The surface that this nanobody covers on its target, a bacterial Immunity protein 63 domain-containing protein, is largely helical, with nonpolar side chains lying among charged ones. Every structure and change in binding described here is computed, and none is measured.

Target: MIIKLKNKIESEVAKIGNLKLDEFGIYFSEQPSYYPEGISVIEDGNGRYNLVFTERGEITSEIPKLDDNEVTYQILKIIIKNISSHNIDEKDVDLIDNLIKNNEFEKVSQLVEKVQENRYRYEKELFEKISPLYTSWYEREHS

Starting nanobody: QVQLQESGGGLVQAGGSLRLSCAASGNTSNSILYGWYRQAPGKEREFVAAIWVGGRTLYADSVKGRFTISRDNAKNTVYLQMNSLKPEDTAVYYCASNPVQYWGQGTQVTVSS

Folding the sequences together gives this model.
Amino acid sequence: MIIKLKNKIESEVAKIGNLKLDEFGIYFSEQPSYYPEGISVIEDGNGRYNLVFTERGEITSEIPKLDDNEVTYQILKIIIKNISSHNIDEKDVDLIDNLIKNNEFEKVSQLVEKVQENRYRYEKELFEKISPLYTSWYEREHS
Amino acid sequence: QVQLQESGGGLVQAGGSLRLSCAASGNTSNSILYGWYRQAPGKEREFVAAIWVGGRTLYADSVKGRFTISRDNAKNTVYLQMNSLKPEDTAVYYCASNPVQYWGQGTQVTVSS
């Protein structure tokens, strides 16, 4: 039942903040239809779910045949990645932007690696507030 | 670990428009910054535009107001909308992730007068 899934995911997201799924462009549909822009969670009729990604009414990607935990993990990852994308230190952004304009590519590479590791640490902390299961899945994907 | 595939290049008359696409695949979870660079015959590769995963953009002065970089978060695809094209925009355009960590093969843009 897709309503039970939506409620489960909202409960998990609440552990990391007062967040609305539709503000991340994530929508739930009981019908074999999808929103023209964003991410649609669609029940497949076999007790599993498909994630359908759309832009301007066209499907751009799809993750099929997900069970409850798998689809929950994918949605949490999308949200956590979005949050962490806006948590990158502005001083690092300014420094890297300046180095890019000056063609300092070796220094860019070094600082990007630092930013990548800091971002991973922050994302892992967010997963840890939710579930050891999803944290371990994220760790395996990162390694 | 990250594969980048450019598309959308071609021949266009001056004043025209093109939209380049860069599809990123593989282990993209660590990507934080995407960029477009270009190289004309006999010239060094030069920065065009960049976009951070948080949405902040950066442009070379020569393209500000004419080009727009954008990114689809869900499908790991970066776009370069190029408007008001000039013959001096003629180059091979390269997509890069974490701007020098991974590169695409390039797509030719030719702007005729």

Residues are numbered sequentially along each chain, without an antibody numbering scheme. Edits always concern the binder, and each design is built on the parent sequence, the best obtained so far.

The first design, W52→K/G54→Y, alters CDR2, where W52 rests against target I88, V93 and I96 and hydrogen-bonds to D97, and the G54 backbone bonds to target H86. Relative to the parent sequence, the predicted interaction is much weaker. No reliable pose emerges. Lysine may be a poor substitute for a broad ring on nonpolar ground, or tyrosine may crowd the glycine site.

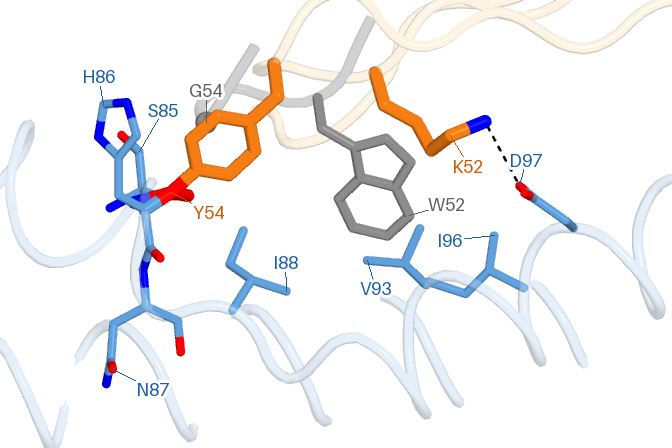
W52→K/G54→Y beside target H86, I88, V93, I96 and D97, with old side chains gray, new ones orange and target residues blue. These views use one predicted model apiece and draw its polar contacts as dashes; the text goes by what most predictions agree on, which may be fewer bonds.

S29→Q/R56→N replaces a CDR1 serine whose backbone bonds to target K81 and a CDR2 arginine that lies on target V93 and forms salt bridges with D94 and D97. The parent sequence is expected to be roughly matched as a binder. Q29 keeps the backbone bond, while N56 only grazes V93, which suggests that the salt bridges are dispensable here. Exposure to water often limits the worth of such pairs.

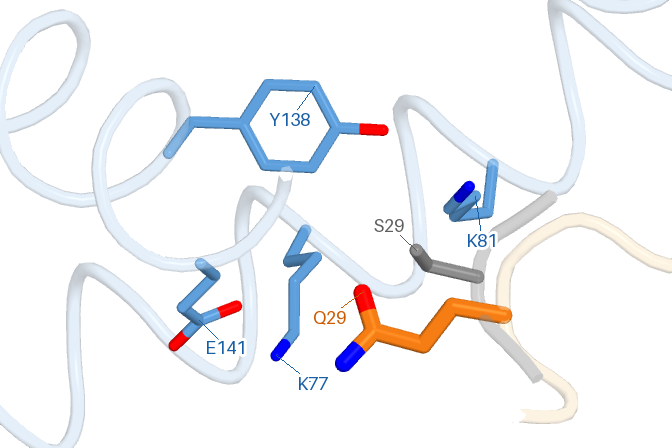
S29→Q with target K77, K81, Y138 and E141.

In L58→V/P99→A/V100→P, the original CDR2 leucine contacts target D97, I100 and K101, while in CDR3 P99 meets target V108 and V100 meets target F105. Predicted affinity is about maintained. V58 loses target I100 and A99 scarcely reaches V108, but P100 touches target F105 and S109, and binder L33 and W103 take up target I100 and F105, respectively. Gains and losses plausibly cancel.

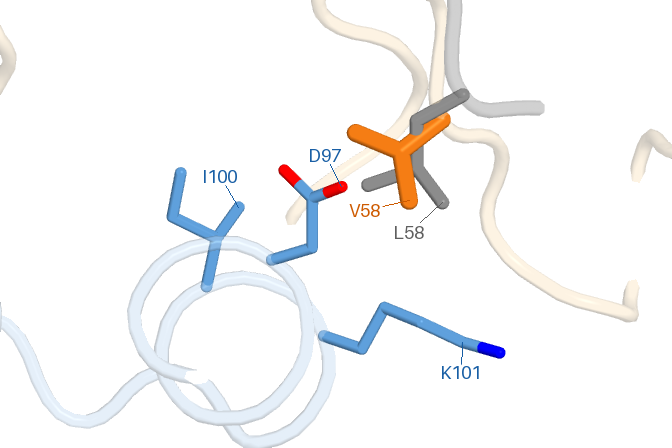
L58→V with target D97, I100 and K101.

V53→I/R56→Q/Q101→L changes the arginine again, along with a CDR2 valine on target S85 and a CDR3 glutamine that brushes target E113 and Q116. According to the prediction, the binder becomes worse at holding the target. I53 stays on S85, Q56 and L101 make only glancing contact, and binder S29 loses its bond to target K81. Since asparagine was tolerated at 56, the missing charge is an incomplete explanation.

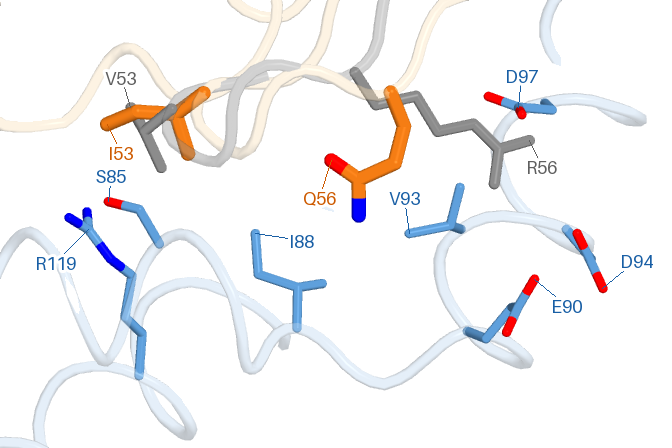
R56→Q and V53→I with target S85, V93, D94 and D97.

N27→S/I32→F/P99→I involves the proline on target V108 and two CDR1 residues: N27, without a steady partner, and I32, seated on target V112, V115 and Q116. The variant is modelled to engage the target less strongly than the parent sequence. F32 keeps those neighbors and I99 adds target I100, but binder S29 and N30 lose their backbone bonds to target K81 and Q116. The extra bulk may displace CDR1.

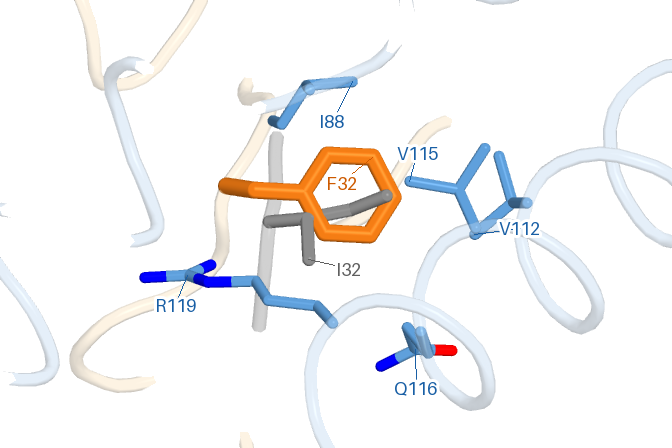
I32→F with target V112, V115 and Q116.

P99→V edits only the proline on target V108. Against the parent sequence, it wins on predicted affinity and is carried forward. Valine contacts target I100 and F105 as well as V108, and binder K64 no longer sits near the like charge of target K101. A compact branched side chain probably fills this hydrophobic patch better. Isoleucine also reached I100, but its companion edits obscure its effect.

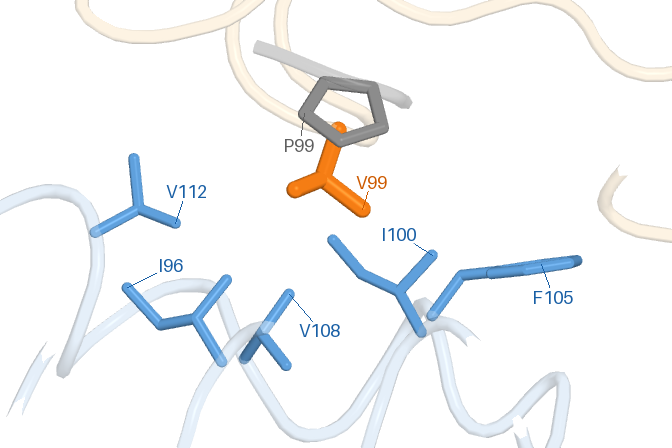
P99→V with target I100, F105 and V108.

In the new parent, N27 hydrogen-bonds to the backbone of target E141. N27→R/W52→T replaces it together with the tryptophan on target I88, V93 and I96. The computed interaction is far weaker than the parent's. No trustworthy pose is obtained. Threonine is presumably too small to cover the nonpolar patch, although the arginine may share the blame.

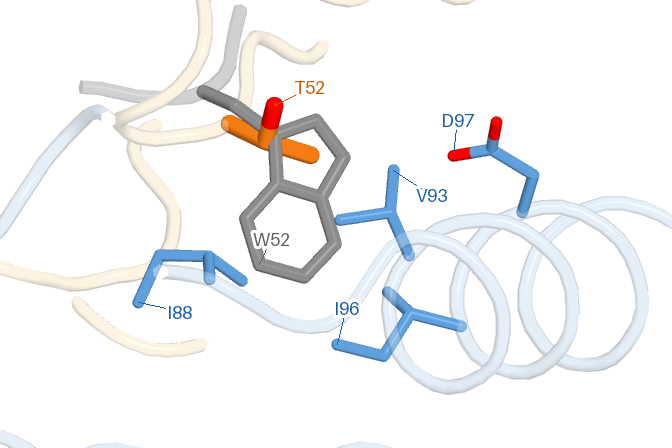
W52→T with target I88, V93, I96 and D97.

I32→L/W52→H exchanges the isoleucine on target V112, V115 and Q116 and the same tryptophan. The parent sequence is expected to remain the better binder. L32 keeps its neighbors, and H52 preserves the hydrogen bond to target D97 but misses I88. Binder S29 and S31 lose backbone bonds, and binder D61 its salt bridge to target K101. The smaller ring seems only a partial substitute, though leucine could also unsettle CDR1.

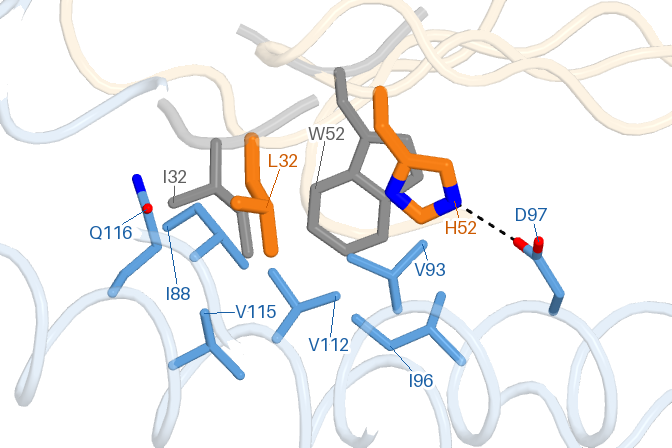
I32→L/W52→H with target I88, V93, I96, D97, V112, V115 and Q116.

N27→I/S31→T/W52→V replaces the tryptophan and the CDR1 residues bonded to target E141 and R119. Predicted affinity falls sharply from the parent's. I27 has no stable partner, T31 barely reaches R119, and V52 retains only target V93. Binder L58 and D61 also lose contacts. Nonpolar character at 52 appears insufficient without the ring's breadth.

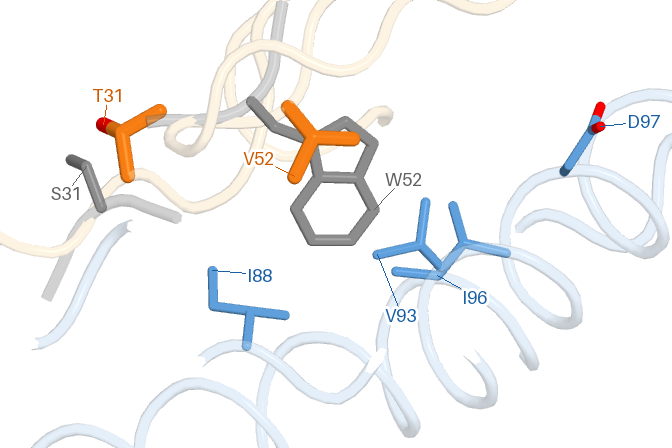
W52→V and S31→T with target I88, V93, I96 and D97.

N30→P/W52→Y/V100→D alters the tryptophan, the CDR1 residue whose backbone bonds to target Q116, and the valine on target F105. The prediction makes the binder much worse at holding the target. Y52 hydrogen-bonds to target D97 and the V93 backbone but misses I88, and the backbone bonds at binder 29, 30 and 31 disappear. Proline, which lacks an amide hydrogen, may distort that loop, and D100 puts a potentially costly charge against F105.

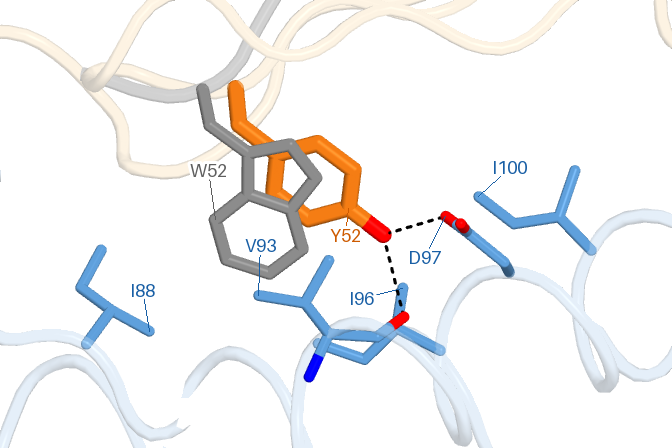
W52→Y with target I88, V93, I96 and D97.

L58→I rearranges the side chain lying on target D97, I100 and K101. The variant is modelled to engage the target about as strongly as the parent sequence, which is retained. Like valine earlier, isoleucine keeps D97 and K101 and gives up I100, so that contact appears to matter little by itself.

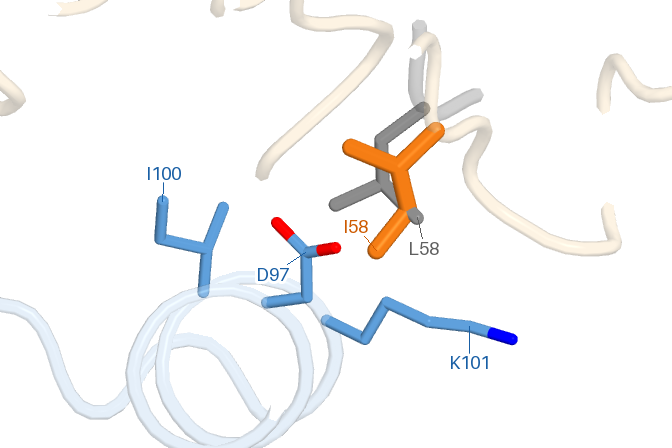
L58→I with target D97, I100 and K101.

S31→L/L58→K/Y59→W changes that leucine, the serine bonded to target R119, and a CDR2 tyrosine that skims target K101. Against the parent sequence, it loses heavily on predicted affinity. L31 forfeits the backbone bond, K58 touches only target D97, and W59 finds no lasting partner. Lysine near target K101 may be repelled, but the three effects cannot be separated.

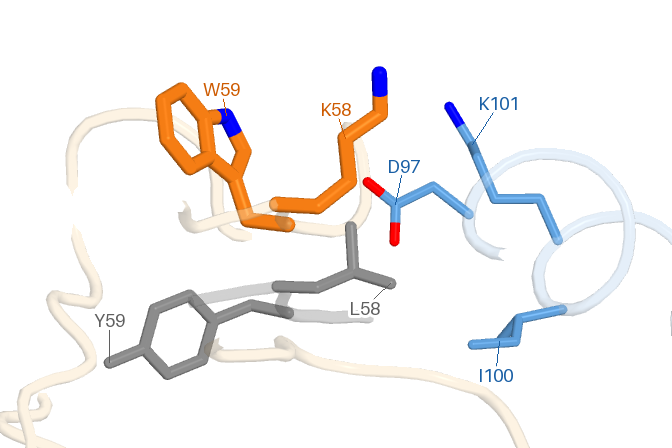
L58→K and Y59→W with target D97, I100 and K101.

S29→V removes a serine that, in this parent, bonds to target K81 through its backbone and both touches and hydrogen-bonds to target H142. The predicted interaction is weaker than the parent's. V29 makes no consistent contact, and binder N30, S31 and F47 lose backbone bonds. Since glutamine was tolerated, branching close to the backbone may be what disturbs the loop.

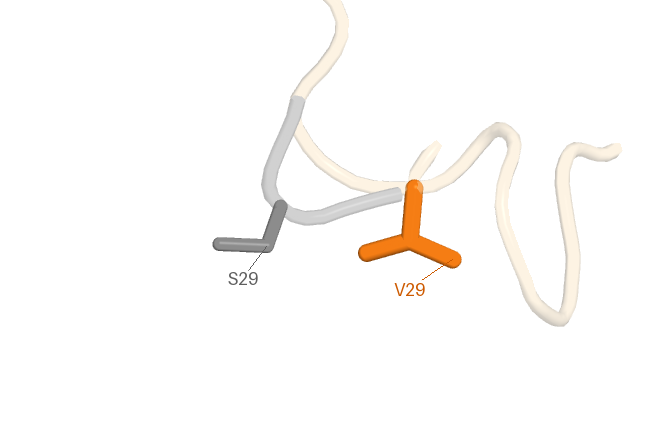
S29→V, with the old binder laid onto the new pose and no target residue near enough to draw.

S29→L/S31→I/Q101→E replaces the same serine, its neighbor bonded to target R119, and the glutamine now bonded to target Q116. The parent sequence is expected to stay ahead as a binder. L29 lies on target I78 and K81 and bonds to R119, while I31 and E101 contribute little contact. Binder I32 leaves target V112, V115 and Q116 for S85. CDR1 seems to have slipped, possibly because of the bulky, branched I31.

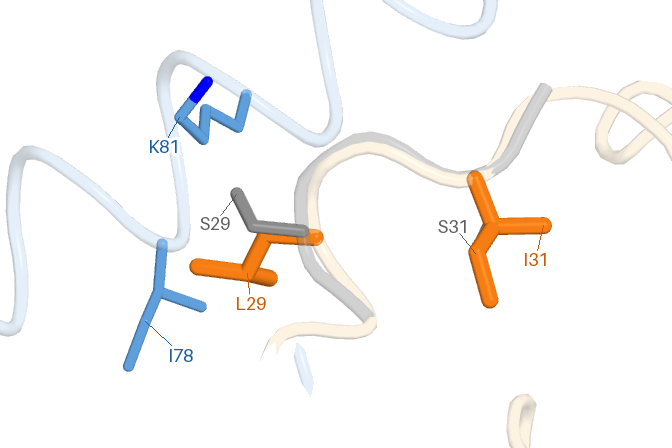
S29→L and S31→I with target I78 and K81, the old binder laid onto the new pose.

V53→L/G54→I/R56→E alters CDR2 where it meets target S85 and H86 and where the arginine now pairs with target E90, D94 and D97. Computed affinity drops far below the parent's. L53 stays on S85, but I54 loses the H86 bond, E56 only skims target V93, and CDR1 contacts fall away. Glutamate is probably repelled by the acidic cluster, and position 54 may lack room for a side chain.

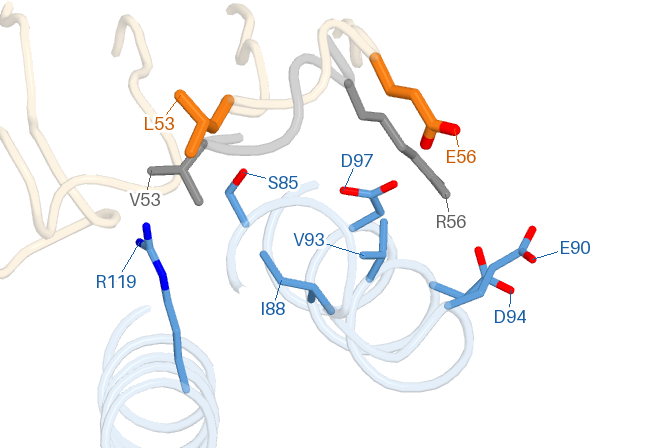
R56→E and V53→L with target S85, E90, V93, D94 and D97.

R56→Y/N98→Q replaces that arginine and a CDR3 asparagine on target V112. The binder is predicted to hold the target less well. Y56 rests on target V93 without salt bridges, and Q98 gains a hydrogen bond to target Q116, while binder Q101 loses its own and S31 and F47 lose backbone bonds. The new bond may merely displace an existing one.

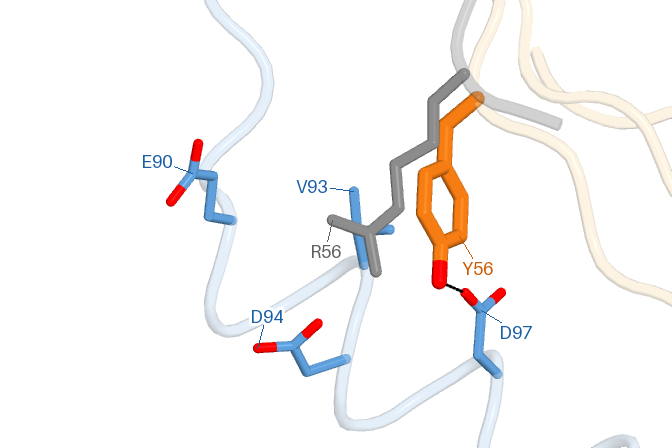
R56→Y with target E90, V93, D94 and D97.

S31→T/I32→V/V100→T makes modest changes to the residues on target R119, on V112, V115 and Q116, and on F105. The variant is modelled to engage the target more strongly and becomes the parent sequence. T31 keeps the backbone bond, V32 trades V112 for target I88, and T100 stays on F105. A smaller residue at 32 may let CDR1 settle, but such similar contacts do not clearly explain the gain.

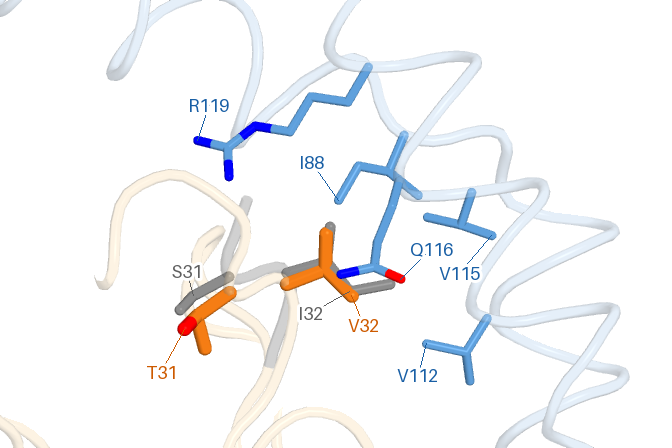
I32→V and S31→T with target I88, V112, V115, Q116 and R119.

S29→L/N30→G changes neighbors that hydrogen-bond to target K81 and Q116. Against the parent sequence, it wins on predicted affinity and is kept. Both backbone bonds survive, L29 nestles against target K81, Y138, E141 and H142, and binder N27 regains its bond to the E141 backbone. Leucine also appeared in a losing design, so its setting probably matters: the flexibility of glycine may help it reach this pocket.

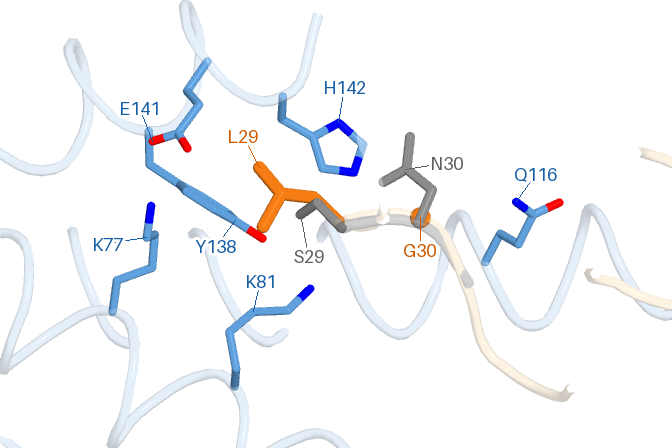
S29→L/N30→G with target K81, Q116, Y138, E141 and H142.

The best design overall carries S29→L/N30→G/S31→T/I32→V/P99→V/V100→T. It is predicted to bind far better than the starting nanobody, and its interface is modelled with confidence.

Final nanobody: QVQLQESGGGLVQAGGSLRLSCAASGNTLGTVLYGWYRQAPGKEREFVAAIWVGGRTLYADSVKGRFTISRDNAKNTVYLQMNSLKPEDTAVYYCASNVTQYWGQGTQVTVSS

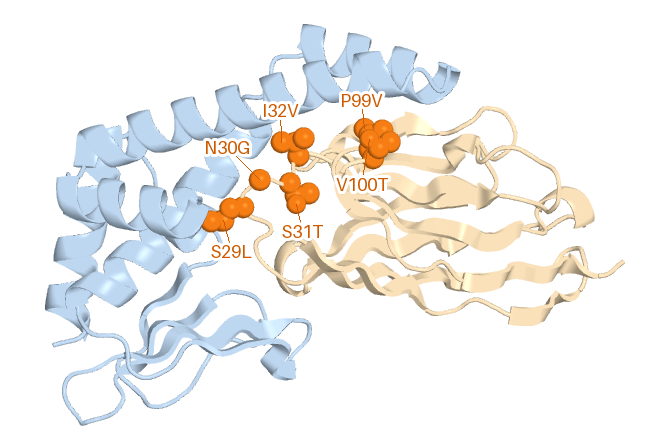
The final complex, with the target pale blue, the binder pale orange and side chains that differ from the start as orange spheres.

The predictions favor a binder that covers the target's nonpolar patches while keeping CDR1 seated. Tryptophan at binder 52 spans target I88, V93 and I96 and bonds to D97; every design replacing it fares worse, though none changes it alone. Valine at binder 99 suits target I100, F105 and V108, and is the only gain traceable to a single edit. Binder 100 accepts a compact, uncharged residue against F105, and binder 58 accepts leucine, isoleucine or valine.

In CDR1, the favored combination is leucine, glycine, threonine and valine at 29 to 32, with backbone bonds to target K81, Q116 and R119 intact. Arginine at binder 56 complements target D94 and D97, although asparagine is tolerated. The predictions argue against valine at 29 and, less certainly because the edits came in groups, against proline at 30, bulky residues at 31, 32 or 54, lysine at 58, and acidic residues at 56 or 100.